# A nanobody against a winged helix-turn-helix domain

The target was a winged helix-turn-helix DNA-binding domain from Bacillales.

Target sequence: MNDTLRITNVLNDDTRLSIYEYISKKHNGVNVQEIATQFNIHPNVARLHLSKLEDIGMVNSHIQKNKKGGRPFRI

Starting nanobody, numbered sequentially along the chain: DVQLVESGGGLVHPGGSLRLSCAASGRTSSTKTMGWFRQAPGKDREFVAAIILIVAYTYYADSVQGRFTISRDNDKNSVYLQMNSLKPEDTAVYYCAAPRRVELPLKPEDVDYWGRGTQVTVSS

Backbone model:
């Protein structure tokens, strides 16, 4: 499978790019619920966007075992 | 709505380097991707490199991969093409290009705005 095609397909979405830009301005990362609220989309849709960005390495998350409120995503 | 002005072209020997600049002006906030195309005499305009401005993601034509680097400068509304290890086959007019939406891979029919072009000649 062509990695360039896969990456470009992920980036061909204006909402997803706007989500990336929003995250880039946050110091401490952003969880799914904040994205869903900010962009007025269902949390499942926000999660899908974040997952696609993570799959191509544009955002990252770290599991914090005792943290509530969901995994933060950051660049 | 958007004007693109290229600079930095010239004559170099094979193996040499050039850095092209493209300055954007006008309503640049609607431009999501910028890139470079080139056209050799008697040939069609062909894709060289592009950058998605928000994420700084870059991609290249196979023929230039590893030799050319596209970059941006947020403060100057500019993109650059660093061209290293130049070959005679790189001789062309180089055009700065901007579509109004993200469209990858970037194709000539997706481009809304073109620069006037800058000549690059690689010759002994």
């Amino acid at each position: 499978m062509n990695d360039t095609l896969r990456i470009t397909n992920v980036l061909n979405d204006d909402t997803r790019l706007s989500i990336y830009e929003y995250i880039s301005k946050k110091h401490n990362g952003v969880n799914v619920q904040e994205i869903a609220t900010q962009f007025n989309i269902h949390p499942n849709v926000a999660r899908l966007h974040l997952s696609k960005l993570e799959d191509i390495g544009m955002v990252n998350s770290h599991i914090q075992k005792n943290k509530k409120g969901g995994r933060p995503f950051r660049i | 709505d958007v004007q693109l002005v290229e600079s930095g072209g010239g004559l170099v020997h094979p193996g040499g380097s050039l850095r092209l600049s493209c300055a954007a002006s006008g309503r640049t906030s609607s431009t999501k991707t910028m890139g470079w195309f080139r056209q050799a005499p008697g040939k069609d305009r062909e894709f060289v490199a592009a950058i998605i401005l928000i994420v700084a993601y870059t991609y290249y034509a196979d023929s230039v991969q590893g030799r050319f680097t596209i970059s941006r400068d947020n403060d100057k509304n500019s993109v650059y093409l660093q061209m290293n290890s130049l070959k005679p086959e790189d001789t062309a007019v180089y055009y700065c290009a901007a579509p109004r939406r993200v469209e990858l891979p970037l194709k000539p029919e997706d481009v809304d705005y073109w620069g006037r072009g800058t000549q690059v000649t690689v010759s002994s």

All structures and binding outcomes here were predicted by computation, and none was measured in an assay.

## The CDR2 loop

The first design carried Y57N in the binder's CDR2, and it was expected to hurt binding. Neither the starting nanobody, which served as the parent, nor this design could be placed reliably on the target, so there were no contacts to explain the difference.

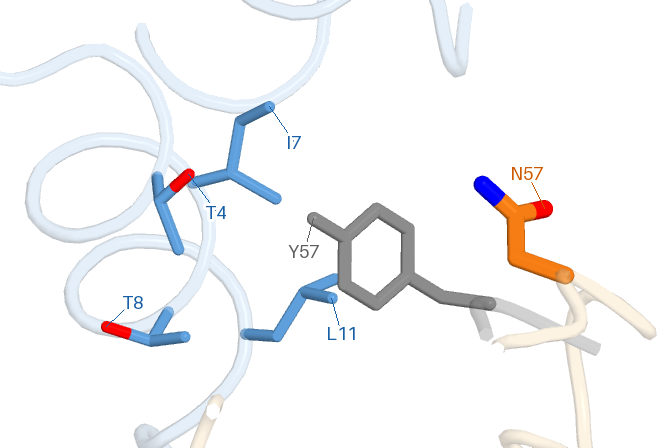
Y57N near target Thr4, Ile7, Thr8 and Leu11, with the old side chain gray, the new one orange and the target's residues blue. Only one of the repeated predictions is pictured each time, with dashes for its possible hydrogen bonds; the description keeps to bonds found in a majority of the models.

V55Q, in the same loop, was also expected to hurt. It exchanged a compact hydrophobic side chain for a longer polar amide, but the binding mode stayed uncertain and the cause could not be traced.

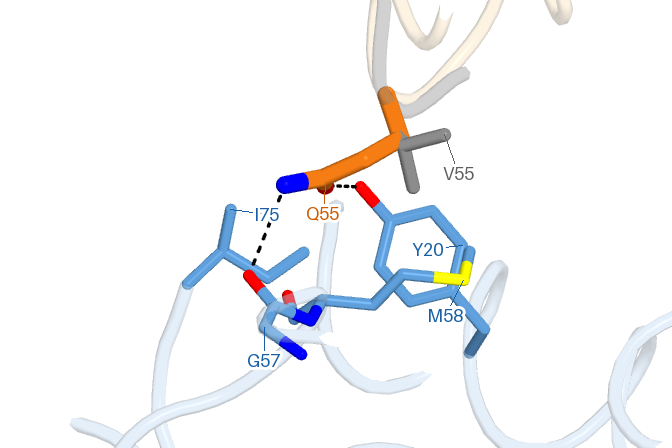
V55Q near target Tyr20, Gly57, Met58 and Ile75, with the old binder laid onto the new pose.

Next came V55Y with E103Y in CDR3, a pair predicted to hurt. The complex remained poorly defined, and the harm could not be assigned to either tyrosine. The starting sequence stayed the parent.

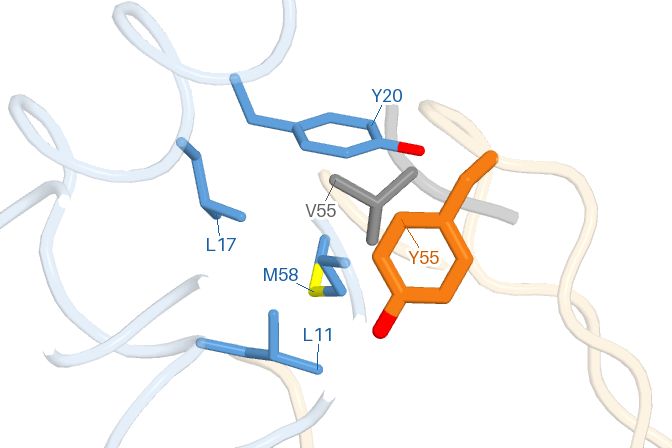
V55Y near target Leu11, Leu17, Tyr20 and Met58.

Combining I52D and I54V was expected to hurt as well. One replacement put a negative charge where CDR2 had been hydrophobic, and the other shortened a nearby side chain. Again there was no dependable model of the interface.

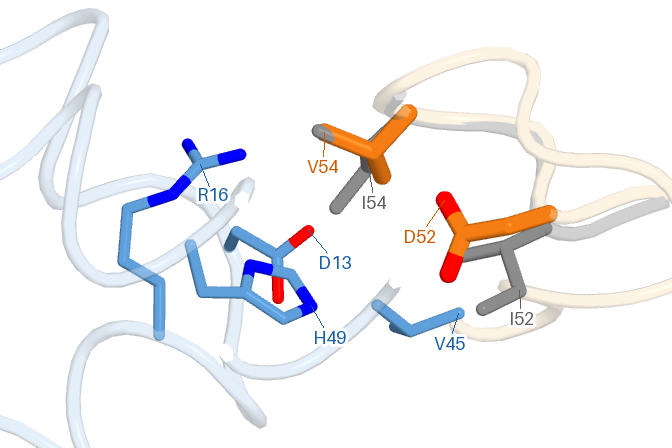
I52D and I54V near target Asp13, Arg16, Val45 and His49, with the old binder laid onto the new pose.

Taken alone, I54V was expected to help, and this design became the parent. The nanobody now had a well-defined position, with its Val54 resting against the target's helical residues Tyr20 and Glu21. Valine keeps isoleucine's branched shape with one carbon fewer, and may have fitted more easily against the helix. The comparison also pointed to Asp52 as the liability in the previous design.

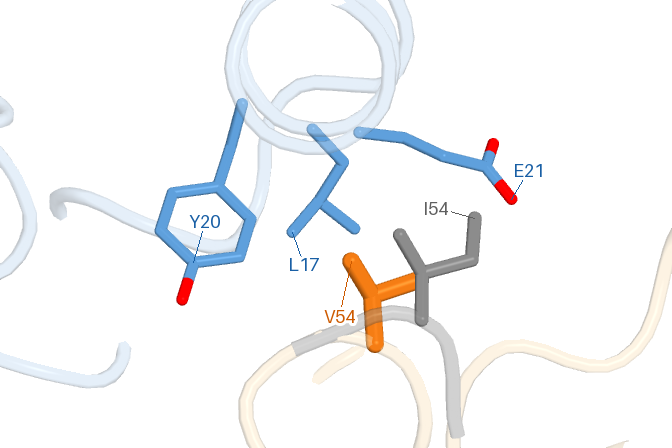
I54V beside target Leu17, Tyr20 and Glu21.

## CDR1 and the contacts along the target's helices

In CDR1, K32R left predicted binding about where it was. The binder's Lys32 had lain against target Asp14 and Leu17, whereas arginine formed a hydrogen bond to target Ser18. The new polar contact may simply have offset the lost packing, and the parent was kept.

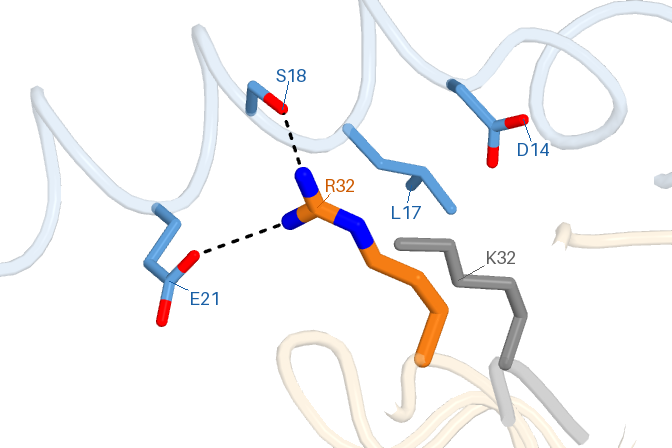
K32R beside target Asp14, Leu17, Ser18 and Glu21.

Y59L in CDR2, together with L104R in CDR3, was expected to make little difference. The binder's Tyr59 had leaned on target Thr4 and its Leu104 on target Thr8. Afterwards Leu59 only grazed both threonines, Arg104 only grazed Thr4, and the binder's Val102 lost its contact with target Asn12. The contacts did not explain why a looser interface fared no worse. Neither replacement was carried forward.

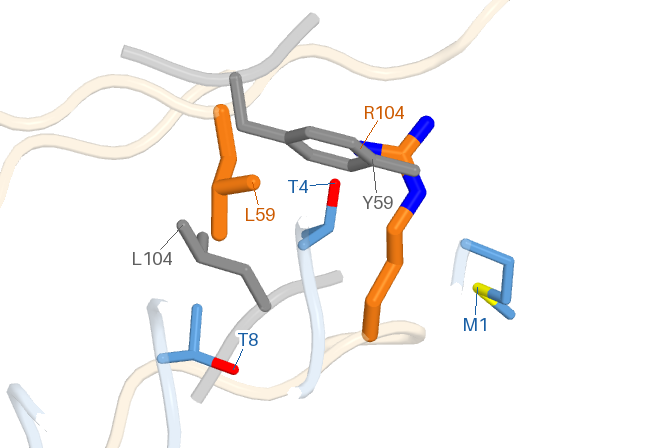
Y59L and L104R near target Met1, Thr4 and Thr8.

I52G was expected to hurt badly. The binder's Ile52 had sat against target Leu11, and with glycine there the nanobody no longer had a clear position. Removing the side chain probably cost a hydrophobic contact and may have loosened CDR2. Together with the aspartate result, this suggested that position 52 needed a nonpolar side chain.

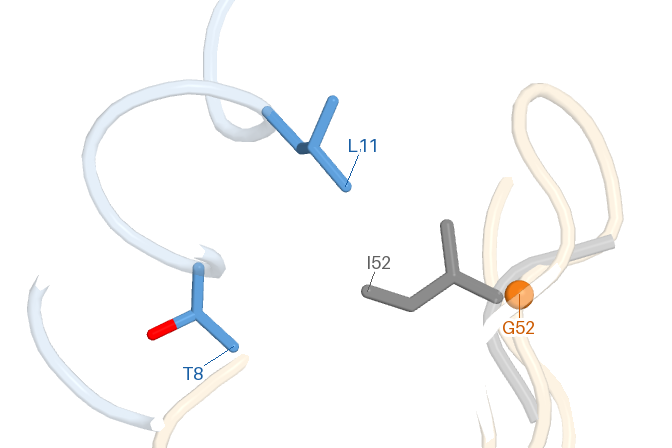
I52G near target Thr8 and Leu11, with the variant laid onto the earlier design's pose.

With V55F and V102Y, the prediction was for much weaker binding. In the parent, Val55 had touched target Tyr20 and Met58, while Val102 in CDR3 had touched target Asn12 and Leu17. With both valines turned into aromatics, no reliable complex emerged. The rings may have been too bulky for these sites, though either could have been responsible.

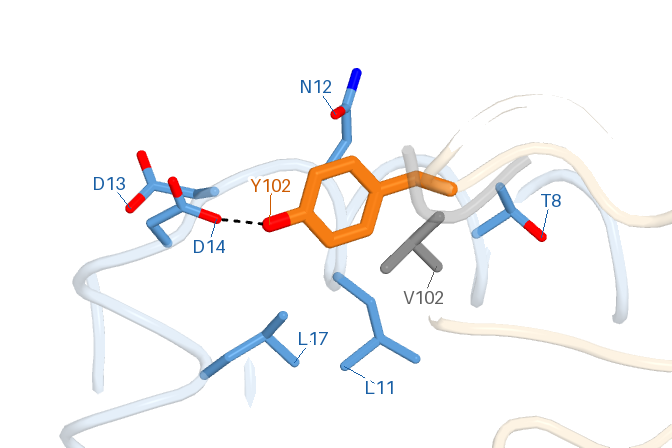
V102Y near target Thr8, Leu11, Asn12, Asp13, Asp14 and Leu17.

The pair I52V and R100K was expected to help, and both passed into the new parent. Binder residue 52 moved its contact from target Leu11 to Leu17, staying on a hydrophobic surface. In CDR3, Arg100 had made no lasting contact, and Lys100 only brushed target Asp14. Elsewhere, the binder's Lys32 gained packing and a hydrogen bond with target Ser18, and its Leu104 reached target Leu11, while its Tyr59 left target Thr4. The benefit may have come from this small reseating, but it could not be credited to either replacement alone.

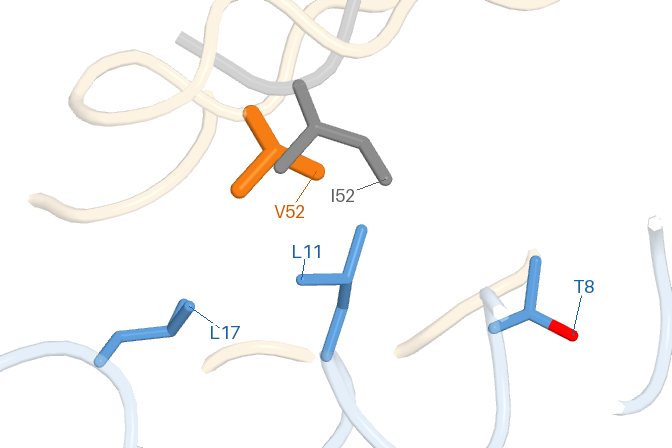
I52V beside target Thr8, Leu11 and Leu17.

Y57T with R101H was expected to hurt a great deal. The binder's Tyr57 had spread across target Ile7, Thr8 and Leu11, whereas Arg101 in CDR3 had been only fleetingly near target Asp14. The new design could not be placed with confidence. Threonine is too short to cover the surface a tyrosine ring does, so position 57 was the likelier cause, although histidine's part was not separated.

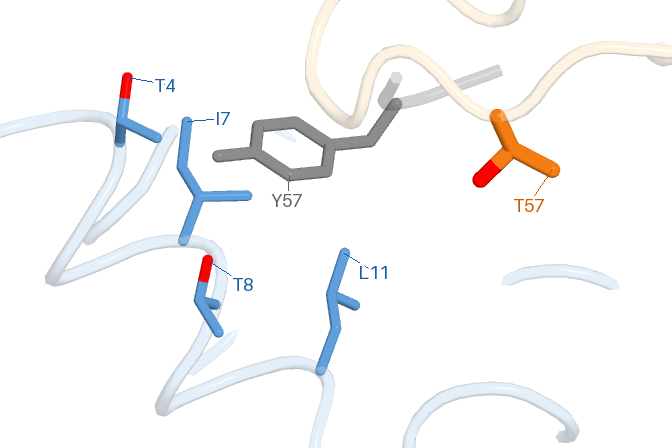
Y57T near target Thr4, Ile7, Thr8 and Leu11.

## CDR1 and CDR3

A large loss of predicted binding followed K32A with R101F, and the parent was retained. The binder's Lys32 had rested on target Leu17 and Ser18 and hydrogen-bonded to the serine, while its Arg101 had skimmed target Asp14. After the replacements the binding mode was uncertain. Alanine has neither lysine's reach nor a polar tip, and the pair removed positive charge near an acidic target residue, but which of these mattered was unresolved.

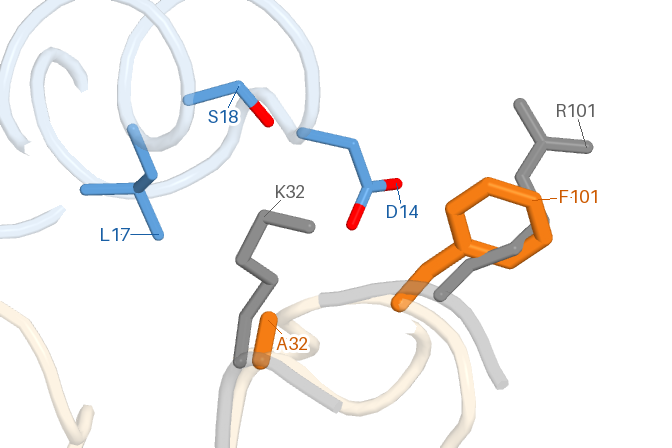
K32A and R101F near target Asp14, Leu17 and Ser18, with the variant laid onto the earlier design's pose.

K32R, tried again on the current parent, was expected to hurt. Arginine kept the hydrogen bond to target Ser18 and added a salt bridge to target Glu21, but gave up lysine's packing against Leu17 and Ser18. This time lysine already supplied the hydrogen bond, so arginine may have had less to offer in return. An exposed salt bridge competes with water and often adds little.

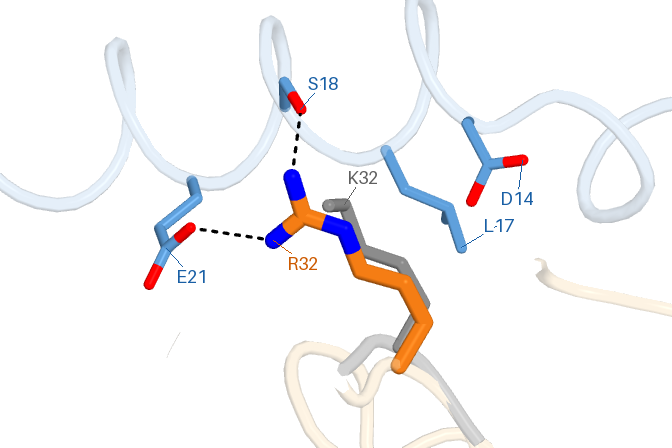
K32R beside target Asp14, Leu17, Ser18 and Glu21.

Two replacements in CDR3, P99L and L104Y, were expected to help greatly, and the design became the parent. The binder's Leu104 had contacted target Thr8, Leu11 and Asn12, with a backbone hydrogen bond to Asn12. Tyr104 lay further toward the target's N-terminus, over the helical Thr4, Leu5 and Thr8, where a broad ring could cover leucine and the threonine methyl groups.

CDR2 adjusted too: Val52 returned from target Leu17 to Leu11, Tyr57 reached target Met58, and Tyr59 regained target Thr4. The binder's Lys32 lost its contacts with target Ser18. Position 99 had no steady contact as either proline or leucine, but removing proline could have changed the loop's shape, so the tyrosine could not take sole credit.

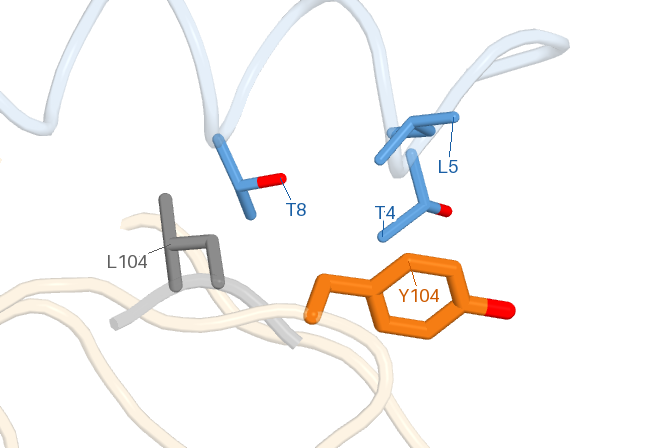
L104Y against target Thr4, Leu5 and Thr8, with the old binder laid onto the new pose.

Little change in binding was expected from K32N with R101K. The binder's Asn32 preserved lysine's contact with target Leu17 and added a hydrogen bond to target Asp14. Lys101, like arginine before it, hardly met target Asn12, and the binder's Val52 picked up target Leu17. Position 32 apparently did not require a positive charge in this setting, but the added contacts brought no clear gain and the parent stayed.

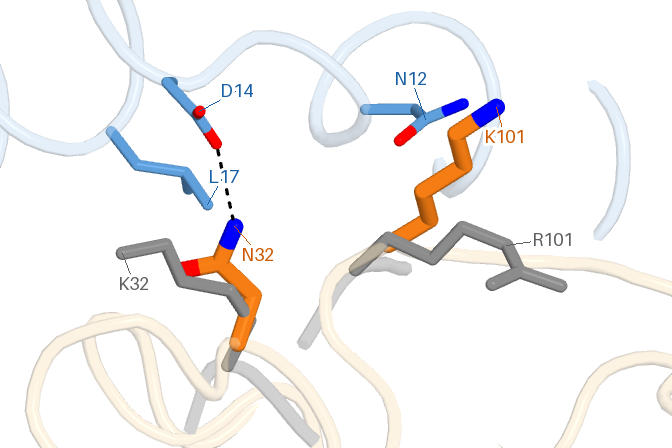
K32N and R101K near target Asn12, Asp14 and Leu17.

## CDR2 over the hydrophobic patch

Y57L was expected to hurt severely. The binder's Tyr57 had spanned target Ile7, Thr8, Leu11 and Met58, and leucine held on to only Ile7. The binder's Val52 also lost target Leu11 and its Tyr59 lost target Thr8, although Val54 gained target Leu17. Hydrophobicity alone was evidently not enough. The ring's breadth probably both covered the patch and helped seat its neighbours, which would also fit the asparagine and threonine designs.

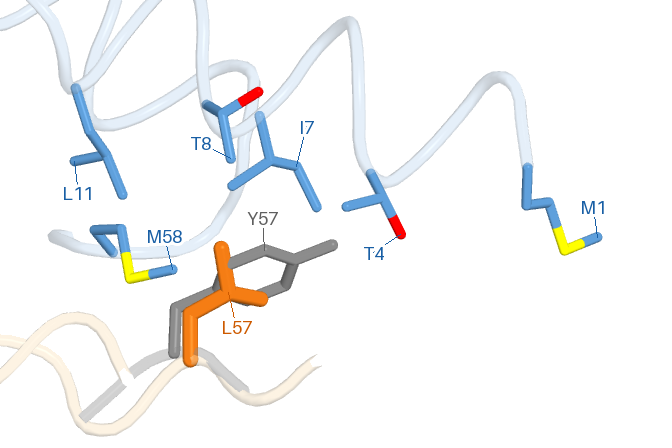
Y57L near target Met1, Thr4, Ile7, Thr8, Leu11 and Met58.

For V54T with V55A, the prediction was a steep drop in binding. The binder's Val54 had lain on target Tyr20 and Glu21, and threonine kept Glu21 but traded Tyr20 for Leu17. Ala55 retained valine's contacts with target Leu11 and Tyr20 and added Met58, while the binder's Val52 gained target Leu17. Those contacts alone did not account for the drop. A hydroxyl in place of a methyl at 54, and a smaller side chain at 55, may have buried less nonpolar surface, but their effects were not separated. Neither was kept.

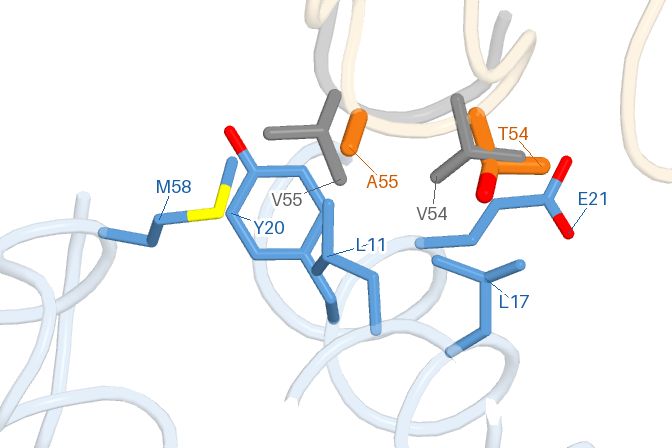
V54T and V55A beside target Leu11, Leu17, Tyr20, Glu21 and Met58.

## The complex as a whole

The best design carried I52V, I54V, P99L, R100K and L104Y. It had a confidently modelled interface and was predicted to bind far better than the starting nanobody.

Final nanobody: DVQLVESGGGLVHPGGSLRLSCAASGRTSSTKTMGWFRQAPGKDREFVAAIVLVVAYTYYADSVQGRFTISRDNDKNSVYLQMNSLKPEDTAVYYCAALKRVEYPLKPEDVDYWGRGTQVTVSS

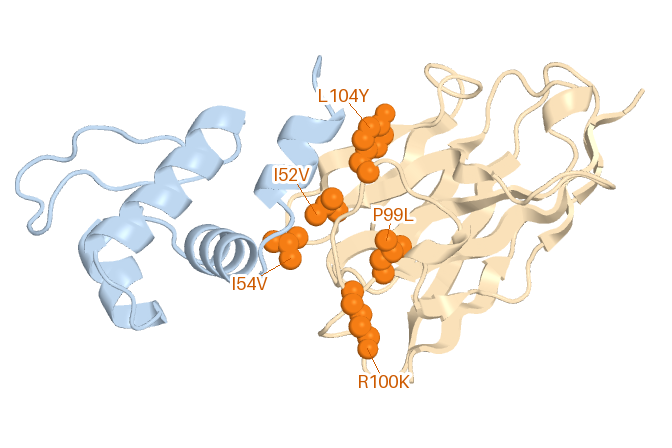
The whole final complex, with the target pale blue, the binder pale orange and the side chains that differ from the start as orange spheres.

## What the target wanted from a binder

The predictions favored broad, mostly nonpolar coverage of the target's helices, with tyrosines over the N-terminal one. The clearest preference was for the binder's Tyr57, across target Ile7, Thr8, Leu11 and Met58. Beside it, Tyr59 covered target Thr4 and Thr8, though leucine was tolerated there in an earlier paired replacement. Tyr104, favored together with Leu99, extended the coverage to target Leu5.

Compact, branched hydrophobic side chains suited the rest: Val52 on target Leu11, Val54 on Tyr20 and Glu21, and Val55 on Leu11 and Tyr20. The binder's Val102 sat against target Thr8, Leu11 and Asn12, with a backbone hydrogen bond to Asn12. At binder position 32, the predictions favored keeping contact with target Leu17, as both lysine and asparagine did.

The predictions argued against smaller, nonaromatic residues at binder position 57, glycine or aspartate at 52, and glutamine at 55. Aromatics at 55 or 102, and threonine at 54 with alanine at 55, also fared poorly, though only in paired replacements. New hydrogen bonds or a salt bridge from position 32 brought no predicted gain in the designs that replaced its lysine, whereas the most favored design relied mainly on close nonpolar packing.